User: The target is a bacterial anti-sigma factor antagonist, or possibly one domain of it. Where does this 69-residue minibinder sit on it?

Target: MASQPPRRRRLEVEDIGDIAVVNFVDKKILDEQNIQMIGDDLFRLVDELGRRKVLLNFGNVEFMSSAALGKLITLHRKLQAVQGKLVLCKIAKDILDVFKITKLDKILTIFPDEQAGLQGF

Starting binder: MSREEEIQRNYEDLMAPPLGEFGRIIREYGLEEAFDPLLSEPVLTEEAFMRAVYRAAELLYERKRGLGE

The predicted pose of the binder on its target:
């Protein structure tokens, strides 16, 4: 019945070689609807656009929730399934501490900055 | 309030933003062990992570009751 409103951009994606470098538009990834839409956009990179090397740059992200960590886990799994790779970089210290507490730093590939992350493929 | 209801509330509090508060609670109450099973998952899933958070909520219930002793 009702037409769907245009989706606002939540990710900025640029290509460096065969690597999709993803920057987040929002500083806060807290709202459940926003988290779902970000997840869907990330999953589309793999499922629809066939990207296999994905670098997520968290430089603009100041806050996120544990629900958002679930989306990263799903993205990691999707990339593994197609012999791709997920690399994360530029994660704020208080967020990075949570990755360590939850053991996700031992499962996900994390580098301090984008230049290092680009070398991790 | 029942044990189950309080654990569910703890779970919701742990899932609520931001991650700074999540991390503070995990560290303060020593809940890190809830996440150890993630290291042995052959394929890590979002559901496995949520189970770990729920396990942390259970431990939080136990540790809050013990802190007054």
């Amino acid at each position: 019945m009702a037409s769907q409103p245009p989706r606002r951009r939540r990710l900025e994606v640029e290509d460096i070689g065969d690597i999709a470098v993803v920057n987040f538009v929002d500083k806060k990834i807290l709202d459940e609807q926003n988290i779902q839409m970000i997840g869907d956009d990330l999953f589309r990179l793999v499922d629809e656009l066939g990207r296999r090397k994905v670098l997520l740059n968290f430089g603009n992200v100041e806050f996120m929730s544990s629900a958002a960590l679930g989306k990263l886990i799903t993205l990691h799994r999707k990339l593994q399934a197609v012999q791709g790779k997920l690399v994360l970089c530029k994660i704020a210290k208080d967020i990075l501490d949570v990755f360590k507490i939850t053991k996700l730093d031992k499962i996900l590939t994390i580098f301090p900055d984008e230049q290092a992350g680009l070398q991790g493929f | 309030m029942s044990r189950e209801e309080e654990i569910q509330r703890n779970y919701e509090d742990l899932m609520a933003p931001p991650l700074g508060e999540f991390g503070r609670i995990i560290r303060e109450y020593g809940l890190e062990e809830a996440f150890d099973p993630l290291l042995s998952e052959p394929v890590l899933t979002e559901e496995a992570f949520m189970r770990a958070v729920y396990r942390a909520a259970e431990l939080l219930y136990e540790r809050k009751r013990g802190l007054g002793e």

Advisor: It covers a largely helical surface with nonpolar target residues such as L69, I73, V98 and I107, alongside basic R77, K103 and K106 and a loop spanning F63 to S65. Every structure and binding outcome here is computed, not measured.

User: Taking the starting binder as the parent sequence, what do E32->D, L39->M and E46->D do together?

Advisor: E32 grazes target I101 and K103, L39 lies against target K103, K106 and I107, and E46 meets target G70 and hydrogen-bonds to T74. The variant is predicted to be strongly deleterious. M39 and D46 keep those partners and D32 gains a salt bridge to target K103, so the contacts leave the drop unexplained.

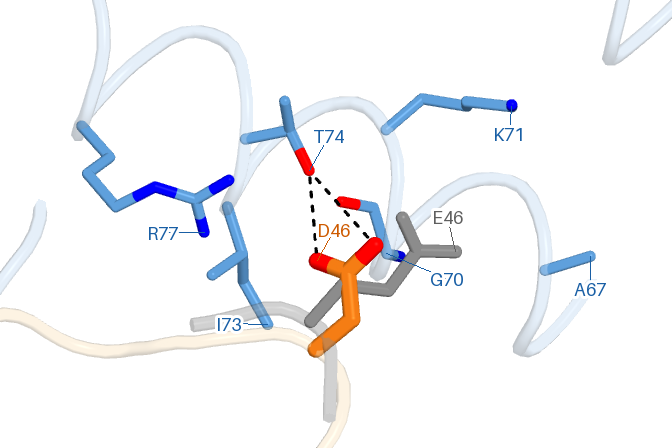
E46->D near target G70 and T74, with the old side chain gray, the new one orange and target residues blue. In every panel, a dashed line is a polar contact in that particular model; the text counts only contacts that most of the models share.

User: What about L19->Y?

Advisor: L19 shares a backbone hydrogen bond with target M64 and nestles among M64, S65, S66, L69 and V98. Tyrosine is predicted to be deleterious. It trades all this for target L30 and F63, probably because the ring cannot fit leucine's space.

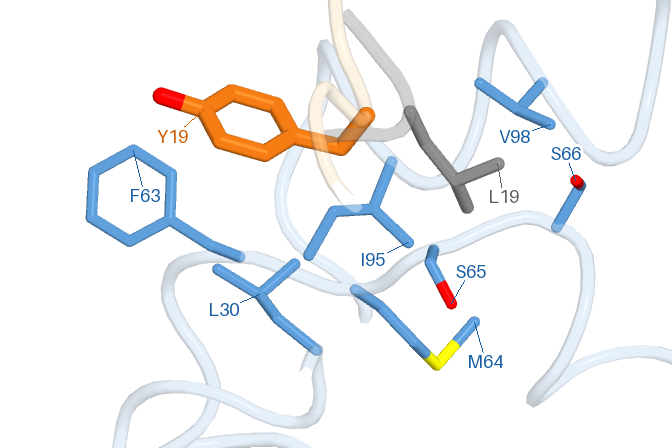
L19->Y with target L30, F63, M64 and V98.

User: And F35->T?

Advisor: F35 rests on target T102. The prediction for threonine is deleterious. It still reaches T102, but binder F49 no longer does, suggesting that the ring supports neighboring packing.

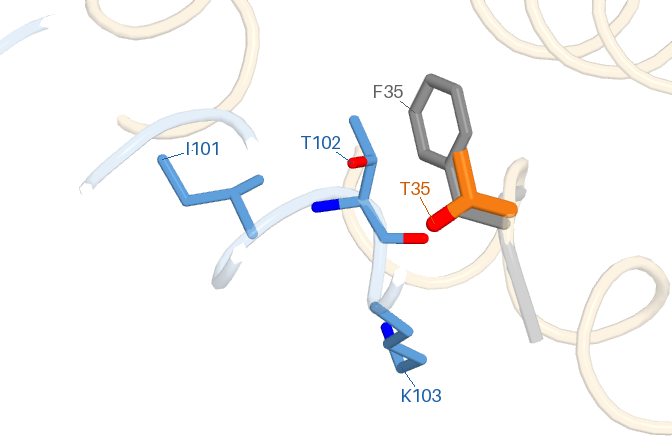
F35->T beside target I101, T102 and K103.

User: How does F22->Y fare?

Advisor: F22 contacts target S66, V98 and T102. Adding the hydroxyl is predicted to be deleterious. Y22 has no stable target partner, perhaps because a larger, more polar ring fits poorly here.

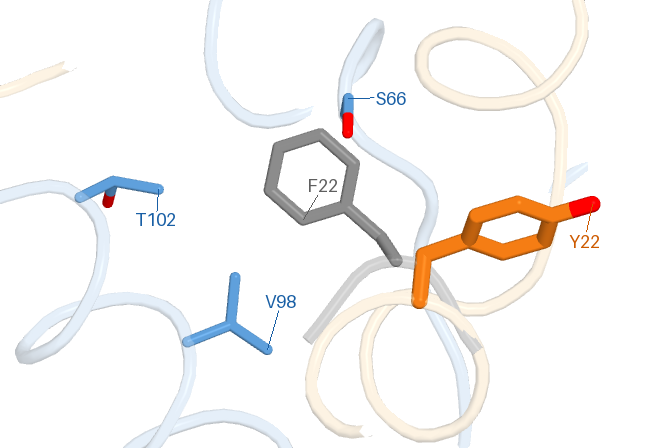
F22->Y with target S66, V98 and T102.

User: Suppose F22->Q, L44->Y and T45->Y come together?

Advisor: F22 has those same partners, L44 lies on target I73 and I107, and T45 skims target I73 and R77. This combination is predicted to be deleterious. Q22 only grazes target V98, Y44 disengages, and Y45 settles on target I73 and L104. Lost nonpolar packing may matter, but no single mutation can be blamed.

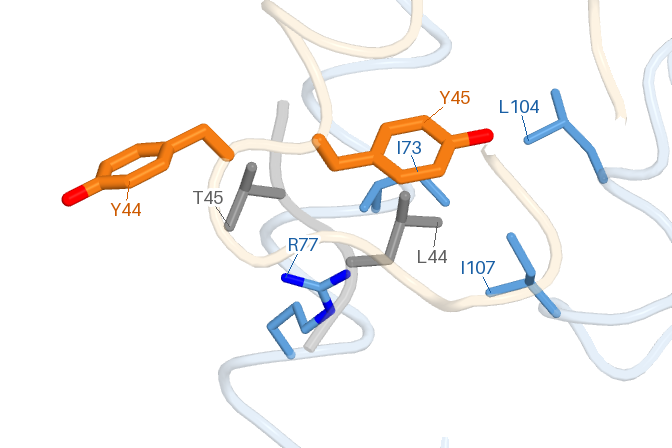
L44->Y and T45->Y near target I73, R77, L104 and I107.

User: What does R27->N do?

Advisor: R27 lightly touches target D97 and I101. The change is predicted to be neutral, and the parent sequence stays. N27 brushes only I101, consistent with a peripheral position.

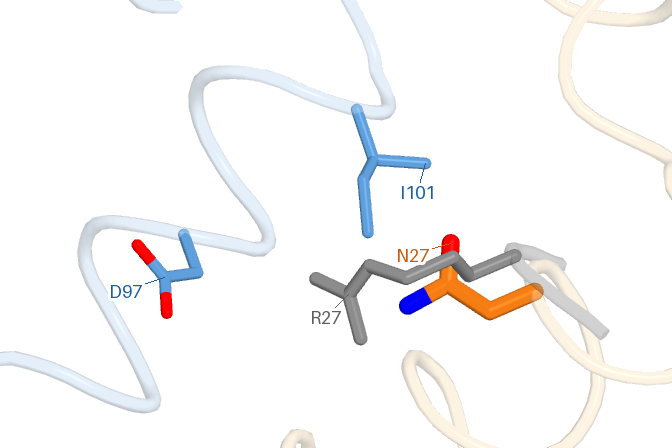
R27->N near target D97 and I101.

User: And I26->A?

Advisor: I26 sits against target I101. Alanine is predicted to be beneficial and enters the parent sequence. It keeps that contact, and binder E32 now also packs against I101, while binder F22 leaves target S66. A smaller side chain may let the binder settle closer.

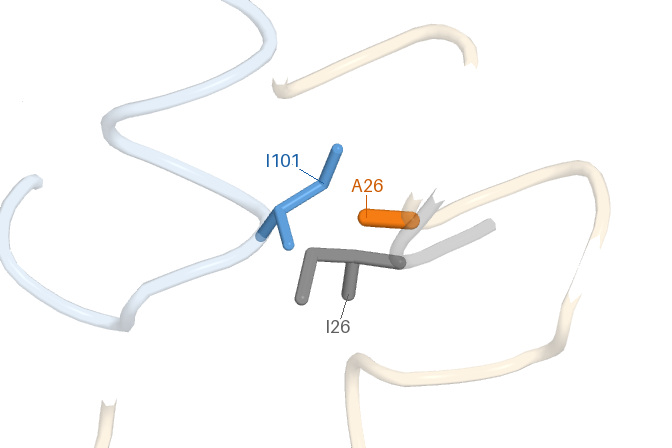
I26->A beside target I101.

User: What about R27->T, E28->R and G66->A?

Advisor: R27 skims target D97 and I101, while binder E28 and G66 have no lasting target contacts. Together the mutations are predicted to be beneficial, and all are carried forward. T27 grazes I101 and the others remain unengaged, so contacts offer no explanation. Alanine might stabilize its helix, but its effect is not isolated.

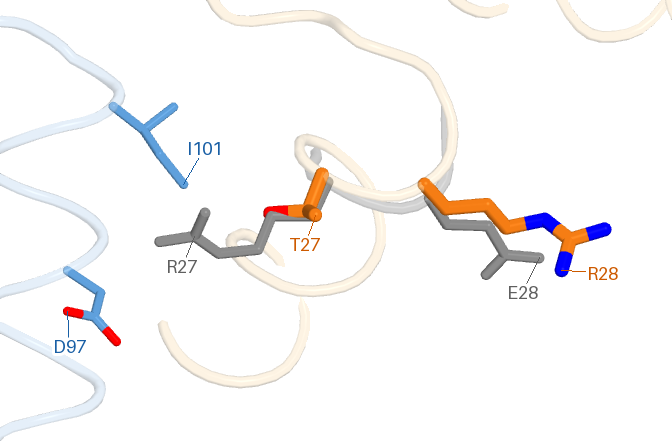
R27->T and E28->R with target D97 and I101.

User: How about F22->V?

Advisor: F22 now leans on target V98 and T102. Valine is predicted to be beneficial and joins the parent sequence. It merely brushes target S66, but binder M15 gains packing there. A compact nonpolar residue may help its neighbors fit, though tyrosine and glutamine are judged in a different background.

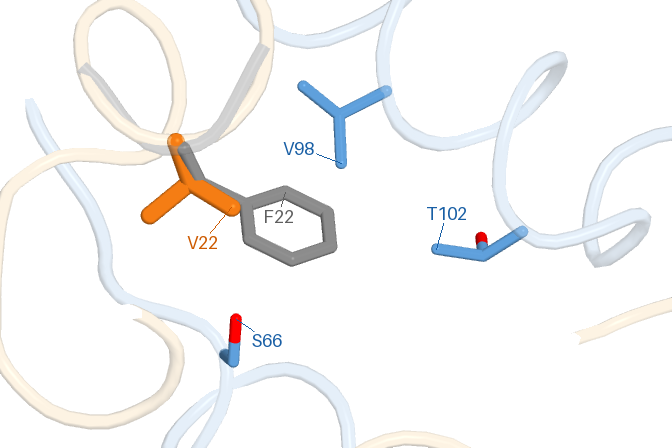
F22->V with target S66, V98 and T102.

User: Does P17->M change anything?

Advisor: P17 is now only loosely near target L30, M64, S65 and S66. The predicted effect is neutral, so proline stays. Methionine makes the same faint contacts, apparently finding no pocket.

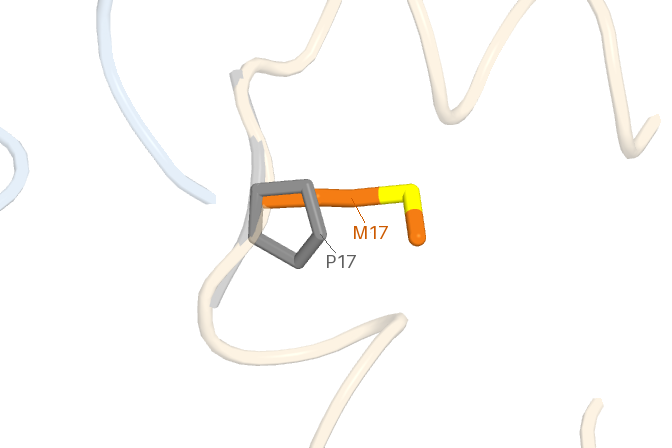
P17->M, with no target residue close enough to draw.

User: And E32->A?

Advisor: E32 packs against target I101, and its backbone hydrogen-bonds to target K103. Alanine is predicted to be neutral and is not kept. The packing goes but the bond remains, suggesting the side chain is dispensable.

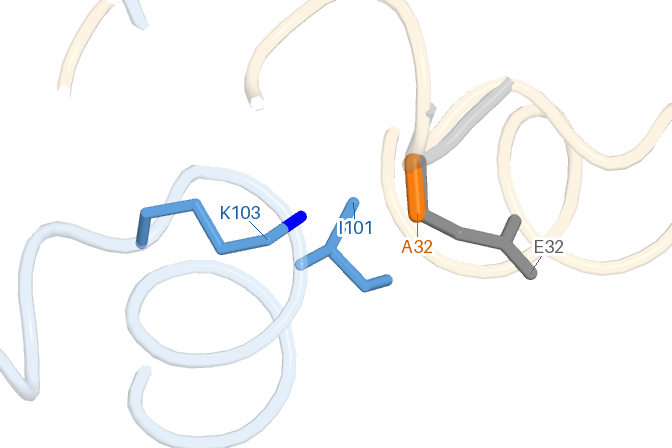
E32->A near target I101 and K103.

User: What happens with F35->N, L39->Q and V43->D?

Advisor: F35 meets target T102, L39 spans target K103, K106 and I107, and V43 rests on target R77. The set is predicted to be strongly deleterious. N35 keeps T102, Q39 keeps only K103, and D43 hardly reaches R77. Binder D36 loses its salt bridge to target K103, and binder A26 and F49 lose some packing. The polar replacements probably loosen this face collectively.

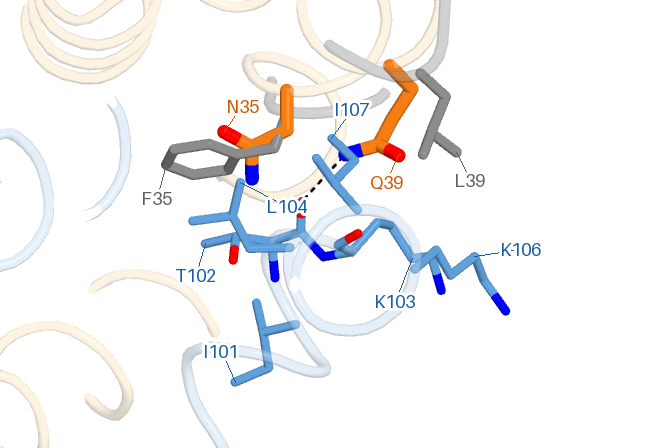
F35->N and L39->Q with target T102, K103, K106 and I107.

User: What about L14->S?

Advisor: L14 hydrogen-bonds through its backbone to target S66. Serine is predicted to be strongly deleterious. That bond disappears, as do the backbone bonds that binder M15 makes to target S66 and A67 in the parent sequence. New contacts elsewhere, including binder M50 with target A67, suggest a shifted pose, so leucine may hold this segment in place.

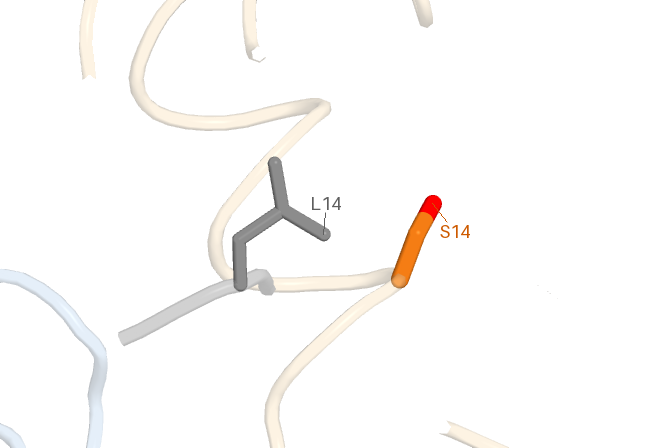
L14->S, with the old binder laid onto the new pose and no target residue close enough to draw.

User: And P17->M with E32->G and T45->S?

Advisor: P17 and E32 have the contacts just described, and T45 now rests on target R77. The prediction is neutral, leaving the parent sequence unchanged. M17 stays marginal, G32 keeps the backbone bond to target K103, and S45 keeps R77, which may explain the tolerance.

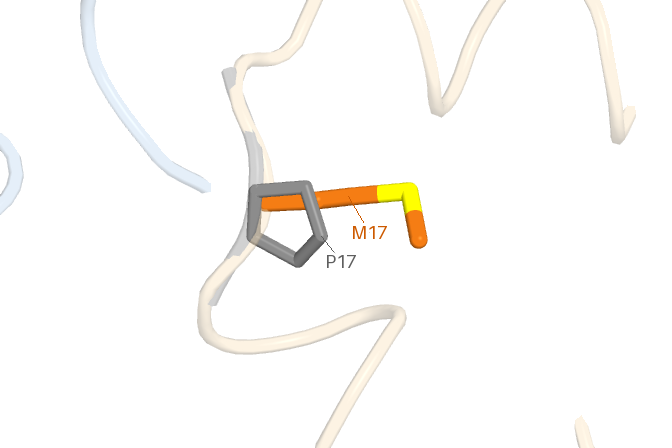
P17->M, with no target residue within drawing range.

User: What does reversing a charge with E32->K do?

Advisor: E32 touches target I101 and bonds to K103 through its backbone. Lysine is predicted to be neutral and is not adopted. It packs against both, perhaps offsetting the repulsion from K103.

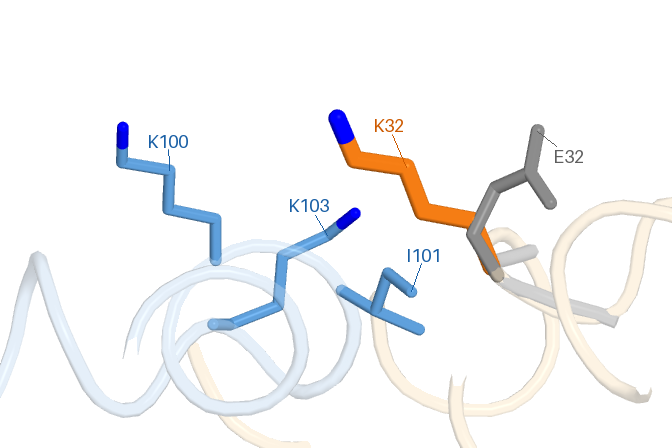
E32->K near target K100, I101 and K103.

User: And T45->S alone?

Advisor: T45 lies against target R77. This mutation is predicted to be neutral, so threonine remains. Serine holds the same contact, implying that the methyl group adds little.

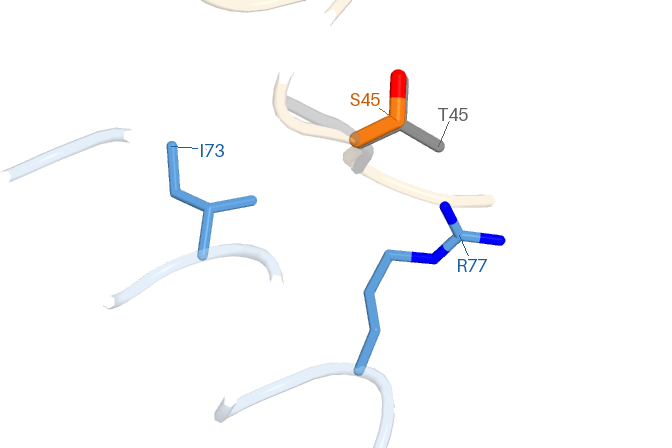
T45->S beside target I73 and R77.

User: How do L14->S, A16->M and L39->Y fare?

Advisor: L14 bonds to target S66, A16 skims target L30 and S65, and L39 contacts target K103, K106 and I107. The variant is predicted to be strongly deleterious. S14 keeps its bond here, but binder M15 again loses its backbone bond to S66. M16 grazes S65, and Y39 retains only K103. Serine's effect alone could account for the drop, though tyrosine may contribute.

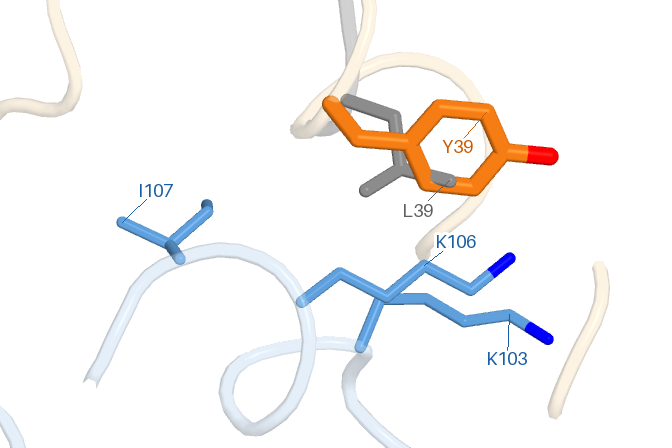
L39->Y with target K103, K106 and I107.

User: Which design is best overall?

Advisor: It carries F22->V, I26->A, R27->T, E28->R and G66->A, which together are predicted to be strongly beneficial relative to the start.

Final binder: MSREEEIQRNYEDLMAPPLGEVGRIATRYGLEEAFDPLLSEPVLTEEAFMRAVYRAAELLYERKRALGE

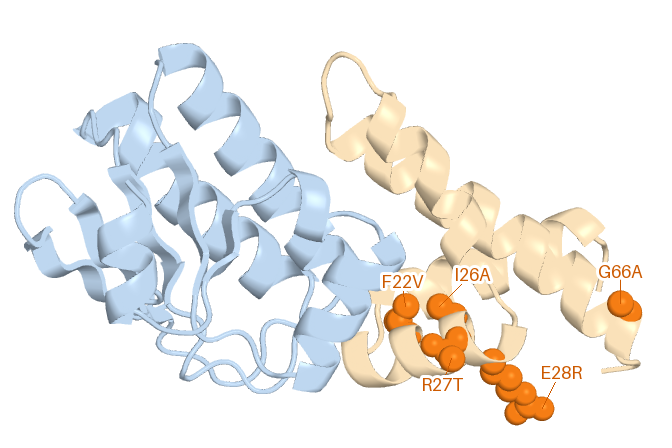
The final complex, with the target pale blue, the binder pale orange and side chains that differ from the start as orange spheres.

User: What does this target want from a binder?

Advisor: The predictions favor backbone hydrogen bonds from binder L14, M15 and L19 to the target stretch from M64 to A67, with leucine at 14 and 19. They also favor a nonpolar face, with binder F35 on target T102 and binder L39, L44 and F49 covering the patch around target I73 and I107. The evidence for 39 and 44 comes only from combined mutations, and that for 49 from contacts alone. The modelled interface also pairs binder D36 with target K103 and binder E46 with target T74.

Small nonpolar side chains are favored at binder positions 22 and 26, while 17 and 32 tolerate change and 45 accepts serine. The predictions argue against tyrosine at 19 or 22, serine at 14, threonine at 35, and making 35, 39 and 43 polar together.